Designing a minibinder against a YhcH/YjgK/YiaL family protein

The target was a YhcH/YjgK/YiaL family protein from Eubacteriales, possibly a single domain of it. Its site combined a helical edge around Phe25, hydrophobic strand residues including Phe40, Leu42 and Leu49, and loops carrying Arg35, Lys36 and Pro37.

Target sequence: MIYGNINAKEDLSIYPKAIQNAILFFKNSTDLLTRKPGYFDLDGNRLKLQVLDVKTLPRQQKRPEVHRQYVDVQLLVKGKEHMIYYPDLGNNQVEEDRLVEADTLFYKTNPLIQENFIEMQEGDYAILFPTDVHIPAVASENSMVIRKIVLKVHVDTL

The starting binder had 64 residues, forming two helices joined by a long loop.

Starting sequence: VSDEYIANLLRFGLDMLANGRRYKPYGYDDYDGYVYDDDDDYESPMEFFLWMLQQALNALRQRQ

Computed backbone of the complex, before any changes:
Amino acid sequence: MIYGNINAKEDLSIYPKAIQNAILFFKNSTDLLTRKPGYFDLDGNRLKLQVLDVKTLPRQQKRPEVHRQYVDVQLLVKGKEHMIYYPDLGNNQVEEDRLVEADTLFYKTNPLIQENFIEMQEGDYAILFPTDVHIPAVASENSMVIRKIVLKVHVDTL
Amino acid sequence: VSDEYIANLLRFGLDMLANGRRYKPYGYDDYDGYVYDDDDDYESPMEFFLWMLQQALNALRQRQ
Repeated sequence: MIYGNINAKEDLSIYPKAIQNAILFFKNSTDLLTRKPGYFDLDGNRLKLQVLDVKTLPRQQKRPEVHRQYVDVQLLVKGKEHMIYYPDLGNNQVEEDRLVEADTLFYKTNPLIQENFIEMQEGDYAILFPTDVHIPAVASENSMVIRKIVLKVHVDTL
Repeated sequence: VSDEYIANLLRFGLDMLANGRRYKPYGYDDYDGYVYDDDDDYESPMEFFLWMLQQALNALRQRQ
């Protein structure tokens, strides 16, 4: 799991090229708040773009999730959310398998796992690898509608 | 940014325009959360291309 901000002065050359390009897209793009939501296959199955409005929910209404084929590069454009995360040690119980239709595996909450969290602020980005279990869009206080951009980078392009 | 990066943005837009994708502004939702869904209009392939073109122009300006 990597946590950063698009306004940070940083050397992106430490990342694989595909991840550099995803972060550069966030840093250089305009109208991310005002454009319509949408889901796009930018480069066949190699790169996907999601522009989404989502309502944050209490932790109890959210499920841990993981992606197998894609690295998530997520930008918070408006609002705030808790991003909860922990490493996938292979001991999670699957609640729902959506790998074929959405590259997503939902786990049951395990009360014995220490969950880590970040309060994501506007301009923050998170990079979530296939071994990162994460719970995005958790309400920090009250639920709110947030604007997010997700670039899904296929692991074979790394 | 490299020339390749900018060329890729243009290719993404042109592929959308040439393929005539039947894209909905709402897609699969793999969050448990409530998805805010605007059911007014599809984004047309031309609208998406113009947005990609603007992103490529922005990236060119950042090279200066």

All structures and outcomes were computed by modelling the complexes, and none was measured. Each variant was compared with the parent, meaning the best design up to that point. Mutations always refer to the binder.

For Leu9→Arg + Tyr23→Leu + Tyr36→Phe, the predicted verdict was a severely impaired binder. The binder's Leu9 had rested on target Phe25, and its Tyr23 on target Tyr39 and Phe40. A charge beside Phe25 may have been costly, but the variant could not be placed reliably enough to tell.

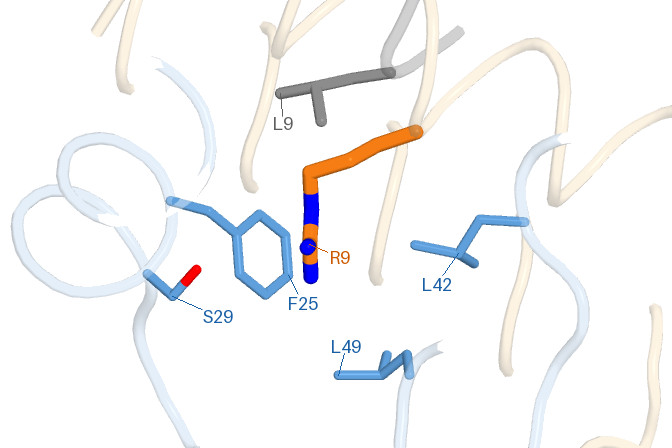
Leu9→Arg overlaid on the parent's pose near target Phe25 and Leu42, with the old side chain gray, the new one orange and target residues blue. In every panel, a dashed line is a polar contact in that particular model; only those that persist from model to model count as bonds in the text.

Against the parent, Asp32→Tyr + Tyr36→Glu lost on predicted affinity. The new tyrosine lay against target Val54 and Pro136 but gave up a salt bridge to target Arg63, while the glutamate found no lasting partner. The binder's Tyr31 also left Pro136, so the ring may merely have replaced existing packing.

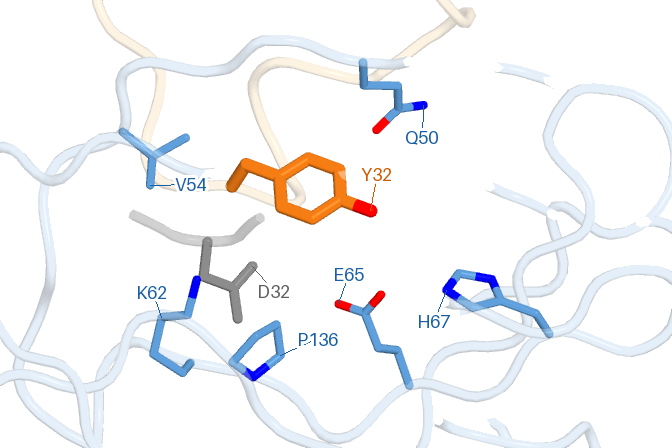
Asp32→Tyr near target Val54 and Pro136, with the parent overlaid on the new pose.

According to the prediction, Ala7→Leu + Arg21→Lys + Gly33→Asp bound worse than the parent. Neither the leucine nor the lysine engaged the target, while the aspartate reached target Leu57 and paired with Lys62. These contacts did not explain the decline.

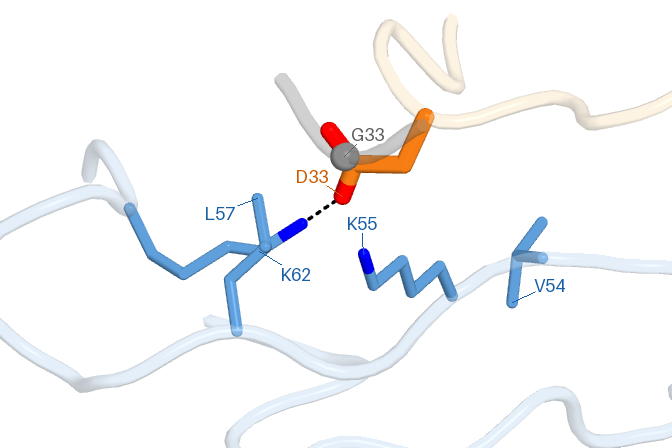
Gly33→Asp near target Leu57 and Lys62.

With Arg21→Tyr + Asp41→Tyr + Glu43→Met, predicted binding moved upward. The binder shifted, and its Tyr41 settled on target Pro37. Its Met43 gave up the glutamate's salt bridge to target Arg35, but packed against Lys36 and Phe40 and formed a backbone hydrogen bond with Pro37. Its Tyr21 made no lasting contact. Nonpolar cover for this target loop plausibly outweighed the lost charge pair, and the variant became the parent.

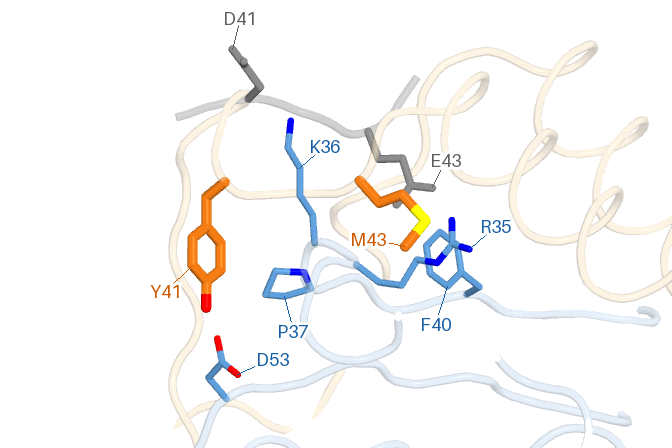
Glu43→Met and Asp41→Tyr near target Arg35, Lys36, Pro37 and Phe40.

Given Pro25→Tyr + Ala59→Val, affinity was expected to fall sharply. The binder's Pro25 had lain against target Tyr39, whereas its Ala59 only grazed target Asn28. No trustworthy pose emerged. Proline restricts the backbone, so removing it may have loosened the long loop.

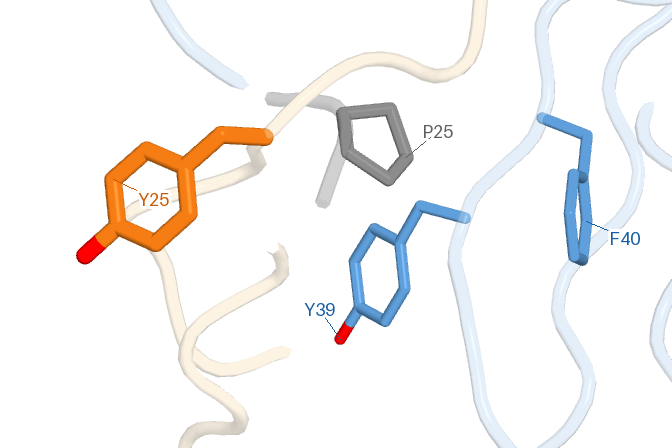
Pro25→Tyr near target Tyr39 and Phe40.

For Tyr31→Asp + Gln55→Ile, the computed verdict was an improved binder. The isoleucine traded hydrogen bonds with target Phe25 and Ser29 for packing against both and against Asn28, while the aspartate lost the tyrosine's contact with target Arg63. Nearby, the binder's Trp51 and Gln54 gained hydrogen bonds. A branched hydrocarbon probably suited the surface around Phe25, although neither mutation was tested alone. Both were carried forward.

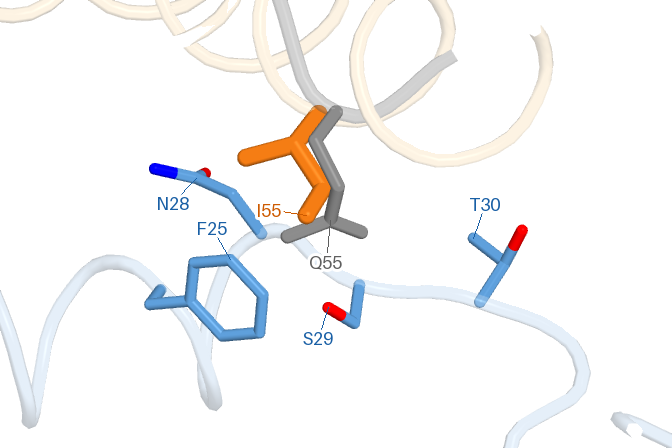
Gln55→Ile near target Phe25, Asn28 and Ser29.

Asp29→Tyr + Asp32→Tyr + Gly33→Glu roughly tied with the parent on predicted affinity. The binder's Tyr29 reached target Glu101 and Ala102, its Tyr32 spread from target Val54 across Leu52, Pro136 and Ala137 and hydrogen-bonded to Lys148, and its Glu33 met target Lys55 and Leu57. This broader contact brought no clear benefit, and the parent stayed.

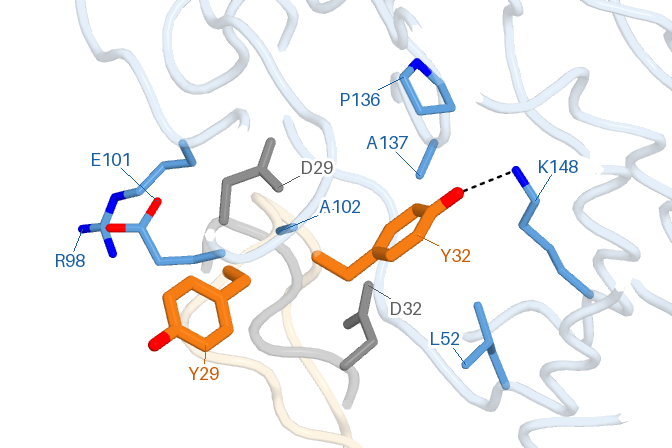
Asp32→Tyr and Asp29→Tyr near target Glu101, Pro136 and Lys148, with the parent overlaid on the new pose.

The model had Phe12→Trp + Gly20→Arg + Asp37→Tyr binding better than the parent. The tryptophan covered the same target residues as the phenylalanine, Leu42, Asp43 and Leu47, perhaps more fully. The tyrosine packed against target Pro37 and hydrogen-bonded to Asp53, where the aspartate had held nothing, and the arginine stayed unengaged. The binder's Tyr21 and Tyr23 also gained backbone hydrogen bonds with target Asp41 and Tyr39, respectively, pairing the loop with a strand. Any of these gains could have contributed, and this variant became the parent.

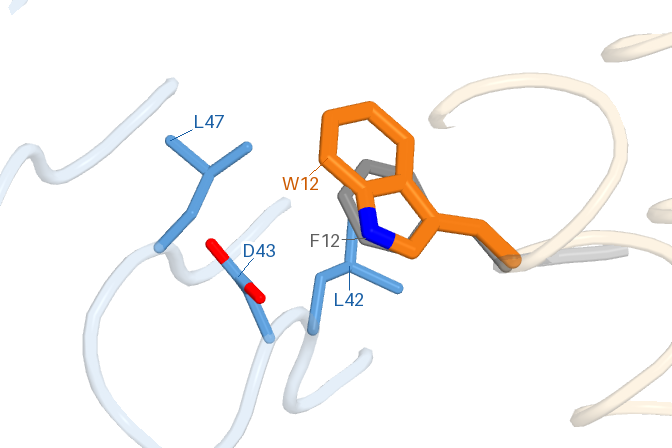
Phe12→Trp near target Leu42, Asp43 and Leu47.

With Asp32→Tyr + Gln54→Glu, predicted binding went down. The binder's Gln54 had hydrogen-bonded to target Asn28, Thr30 and Arg35. Glutamate kept Thr30 and formed a salt bridge with Arg35, but lost Asn28 and sat near the binder's own Asp31. Unlike an amide, a carboxylate cannot donate hydrogen bonds, which may have mattered. The tyrosine exchanged a backbone bond to target Lys62 for contact with Val54, and the strand pairing vanished as the pose shifted.

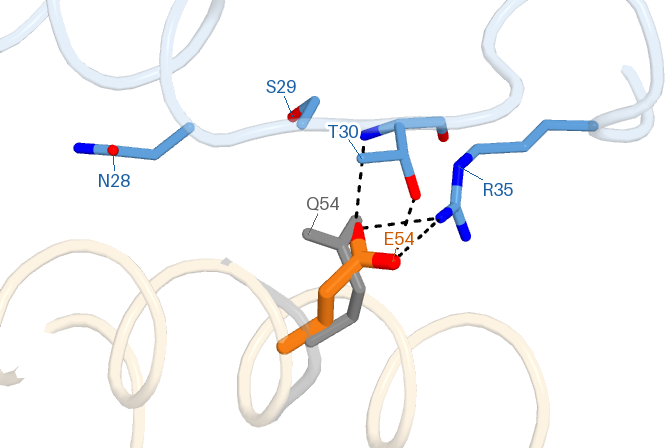
Gln54→Glu near target Asn28, Thr30 and Arg35.

Given Asp30→Ser + Asp32→Tyr + Gly33→Glu, affinity was expected to stay about level. The serine hydrogen-bonded to target Glu65, the tyrosine again reached target Pro136 and Lys148, and the glutamate lay against target Lys55 and Leu57. Loss of the strand pairing may have offset these gains, and the parent was retained.

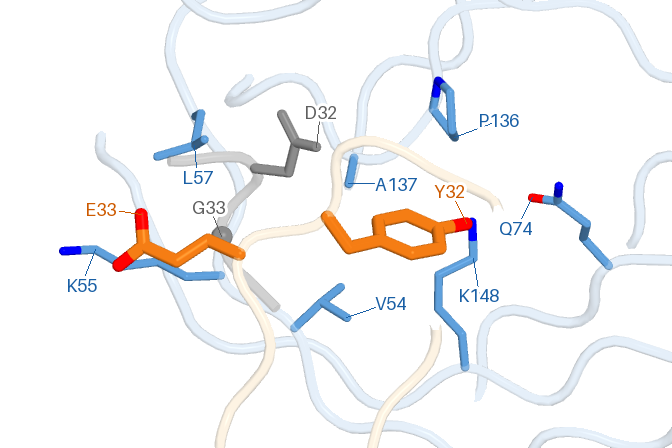
Asp32→Tyr and Gly33→Glu near target Lys55, Leu57, Pro136 and Lys148.

For Arg22→Asp + Asp32→Tyr + Gln54→Glu, the predicted verdict was an impaired binder. The arginine had only brushed target Tyr39 and Phe40, and its replacement held nothing. The tyrosine reached only target Val54. The glutamate again paired with target Arg35 at the expense of Asn28, and the strand pairing was lost.

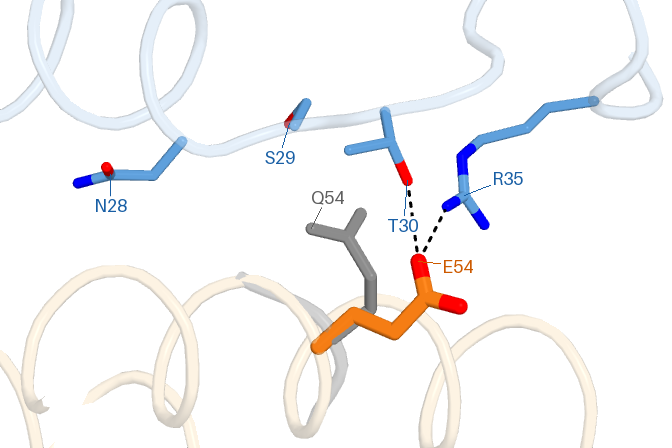
Gln54→Glu near target Asn28, Ser29, Thr30 and Arg35.

Against the parent, Arg22→Asp + Gly33→Glu + Gln54→Glu lost on computed affinity. The aspartate hardly met the target, the binder's Glu33 lost glycine's backbone bond to target Lys55, and its Glu54 again left target Asn28. Gln54→Glu was the one mutation common to this variant and the two similar losses, making it the likeliest cause.

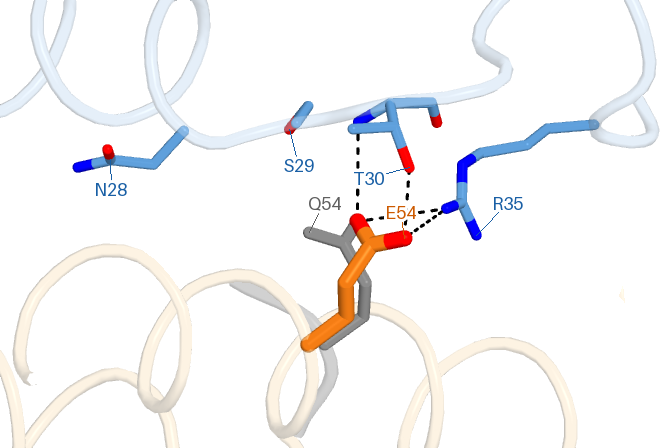
Gln54→Glu beside target residues Asn28 to Thr30 and Arg35.

According to the prediction, Tyr5→Arg + Phe48→Leu bound far worse than the parent. The arginine contacted target Asn21 and Leu24 but lost the tyrosine's hydrogen bond to the Phe25 backbone. The leucine kept target Phe40 but no longer reached Leu42. Removing an aromatic ring from each helix probably weakened the hydrophobic center of the interface.

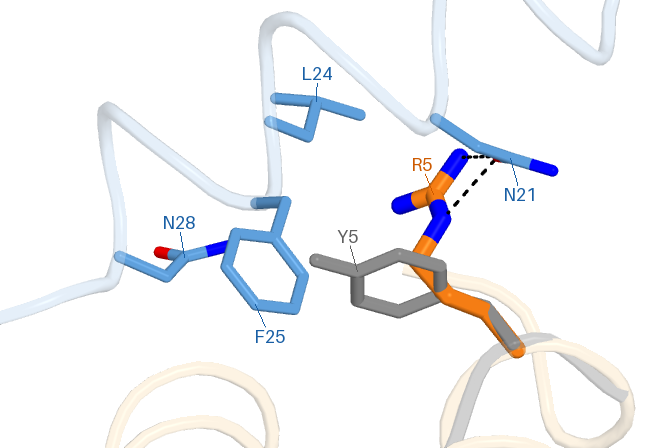
Tyr5→Arg near target Asn21, Leu24 and Phe25.

With Tyr5→Phe + Tyr23→Gln + Tyr28→Phe, predicted binding showed no clear movement, so the parent stayed. The binder's Phe5 packed against target Asn21, Leu24 and Phe25, suggesting that the ring mattered more than the hydroxyl. Its Phe28 only grazed target Arg98. Its Gln23 kept just target Tyr39, giving up Phe40, Asp41 and Gln50, so those contacts were either dispensable or compensated.

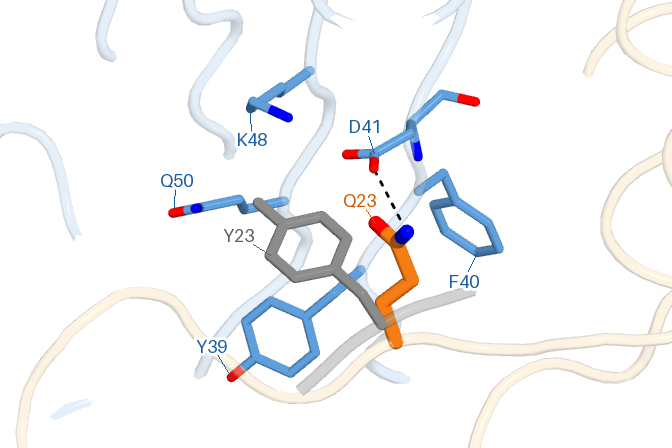
Tyr23→Gln near target Tyr39, Phe40, Asp41 and Gln50.

Given Phe48→Gly + Met52→Ile, affinity was expected to decrease. Isoleucine still touched target Phe25, as methionine had, but glycine abandoned target Phe40 and Leu42. It probably left a gap, and glycine also tends to destabilize helices.

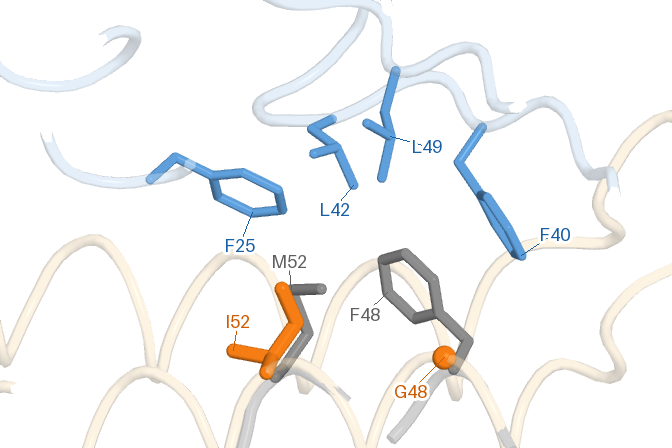
Phe48→Gly and Met52→Ile near target Phe25, Phe40 and Leu42.

For Pro25→Ile + Asp32→Ser + Gln54→His, the computed verdict was a severely impaired binder. The isoleucine scarcely reached target Tyr39, the serine lost the backbone bond to target Lys62, and the histidine bonded only to target Thr30. The strand pairing also disappeared. Both variants lacking the proline had thus fared very poorly, consistent with a role in shaping the loop.

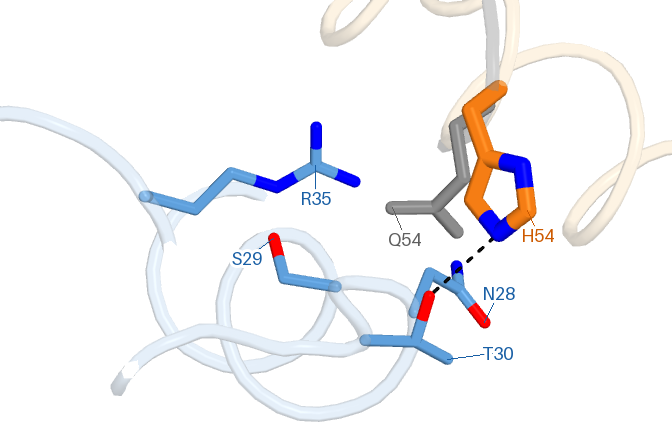
Gln54→His near target Asn28, Thr30 and Arg35.

Tyr23→Leu + Phe48→Leu + Gln54→Leu lost to the parent on predicted affinity. The binder's Leu23 only skimmed target Tyr39 and Phe40, its Leu48 missed target Leu42, and its Leu54 could form none of the amide's hydrogen bonds. Hydrophobicity apparently could not substitute for reach or polar complementarity.

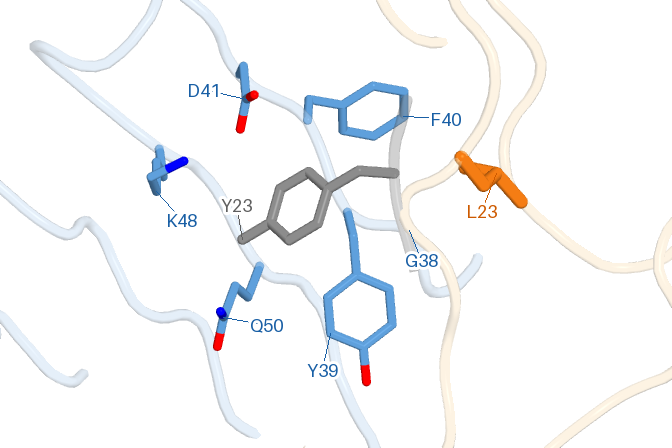
Tyr23→Leu near target Tyr39, Phe40 and Gln50.

The model had Asp32→Gly + Tyr41→Asp + Gln54→Leu binding worse than the parent. As the pose shifted, the glycine bonded to target Arg98 in place of Lys62. The aspartate largely uncovered target Pro37, and the leucine again lost the hydrogen bonds around target Thr30. Either loss could have contributed.

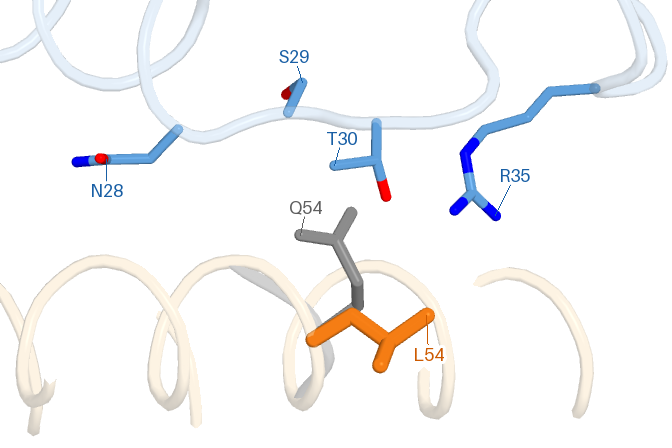
Gln54→Leu near target Asn28, Thr30 and Arg35.

The best design overall therefore combined Arg21→Tyr + Asp41→Tyr + Glu43→Met, then Tyr31→Asp + Gln55→Ile, then Phe12→Trp + Gly20→Arg + Asp37→Tyr. It had a confidently modelled interface and was predicted to bind far better than the starting design.

Final sequence: VSDEYIANLLRWGLDMLANRYRYKPYGYDDDDGYVYYDDDYYMSPMEFFLWMLQIALNALRQRQ

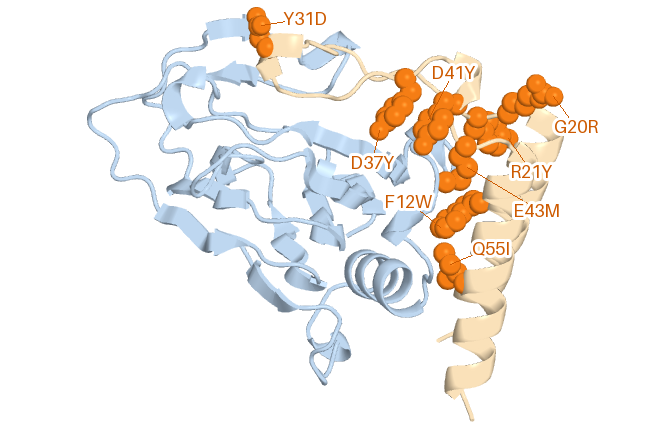
The final complex, with the target pale blue, the binder pale orange and side chains that differ from the start shown as orange spheres.

Because mutations came in groups, the lessons for single positions remained inferences. The predictions favored a hydrophobic center, with the binder's Leu9, Trp51, Met52 and Ile55 around target Phe25, large aromatics at binder positions 12 and 48 over target Leu42, and tyrosine or phenylalanine at position 5. In the binder's loop they favored Pro25 against target Tyr39, and Tyr37, Tyr41 and Met43 around target Lys36 and Pro37. At the polar rim they favored the neutral amide of binder Gln54, bridging target Asn28, Thr30 and Arg35.

They disfavored variants that put arginine at binder position 5 or 9, shrank Phe48, or replaced Pro25 or Gln54. Variants with tyrosine at binder position 32 never came out ahead, and neither a new salt bridge nor wider loop contact guaranteed better predicted binding.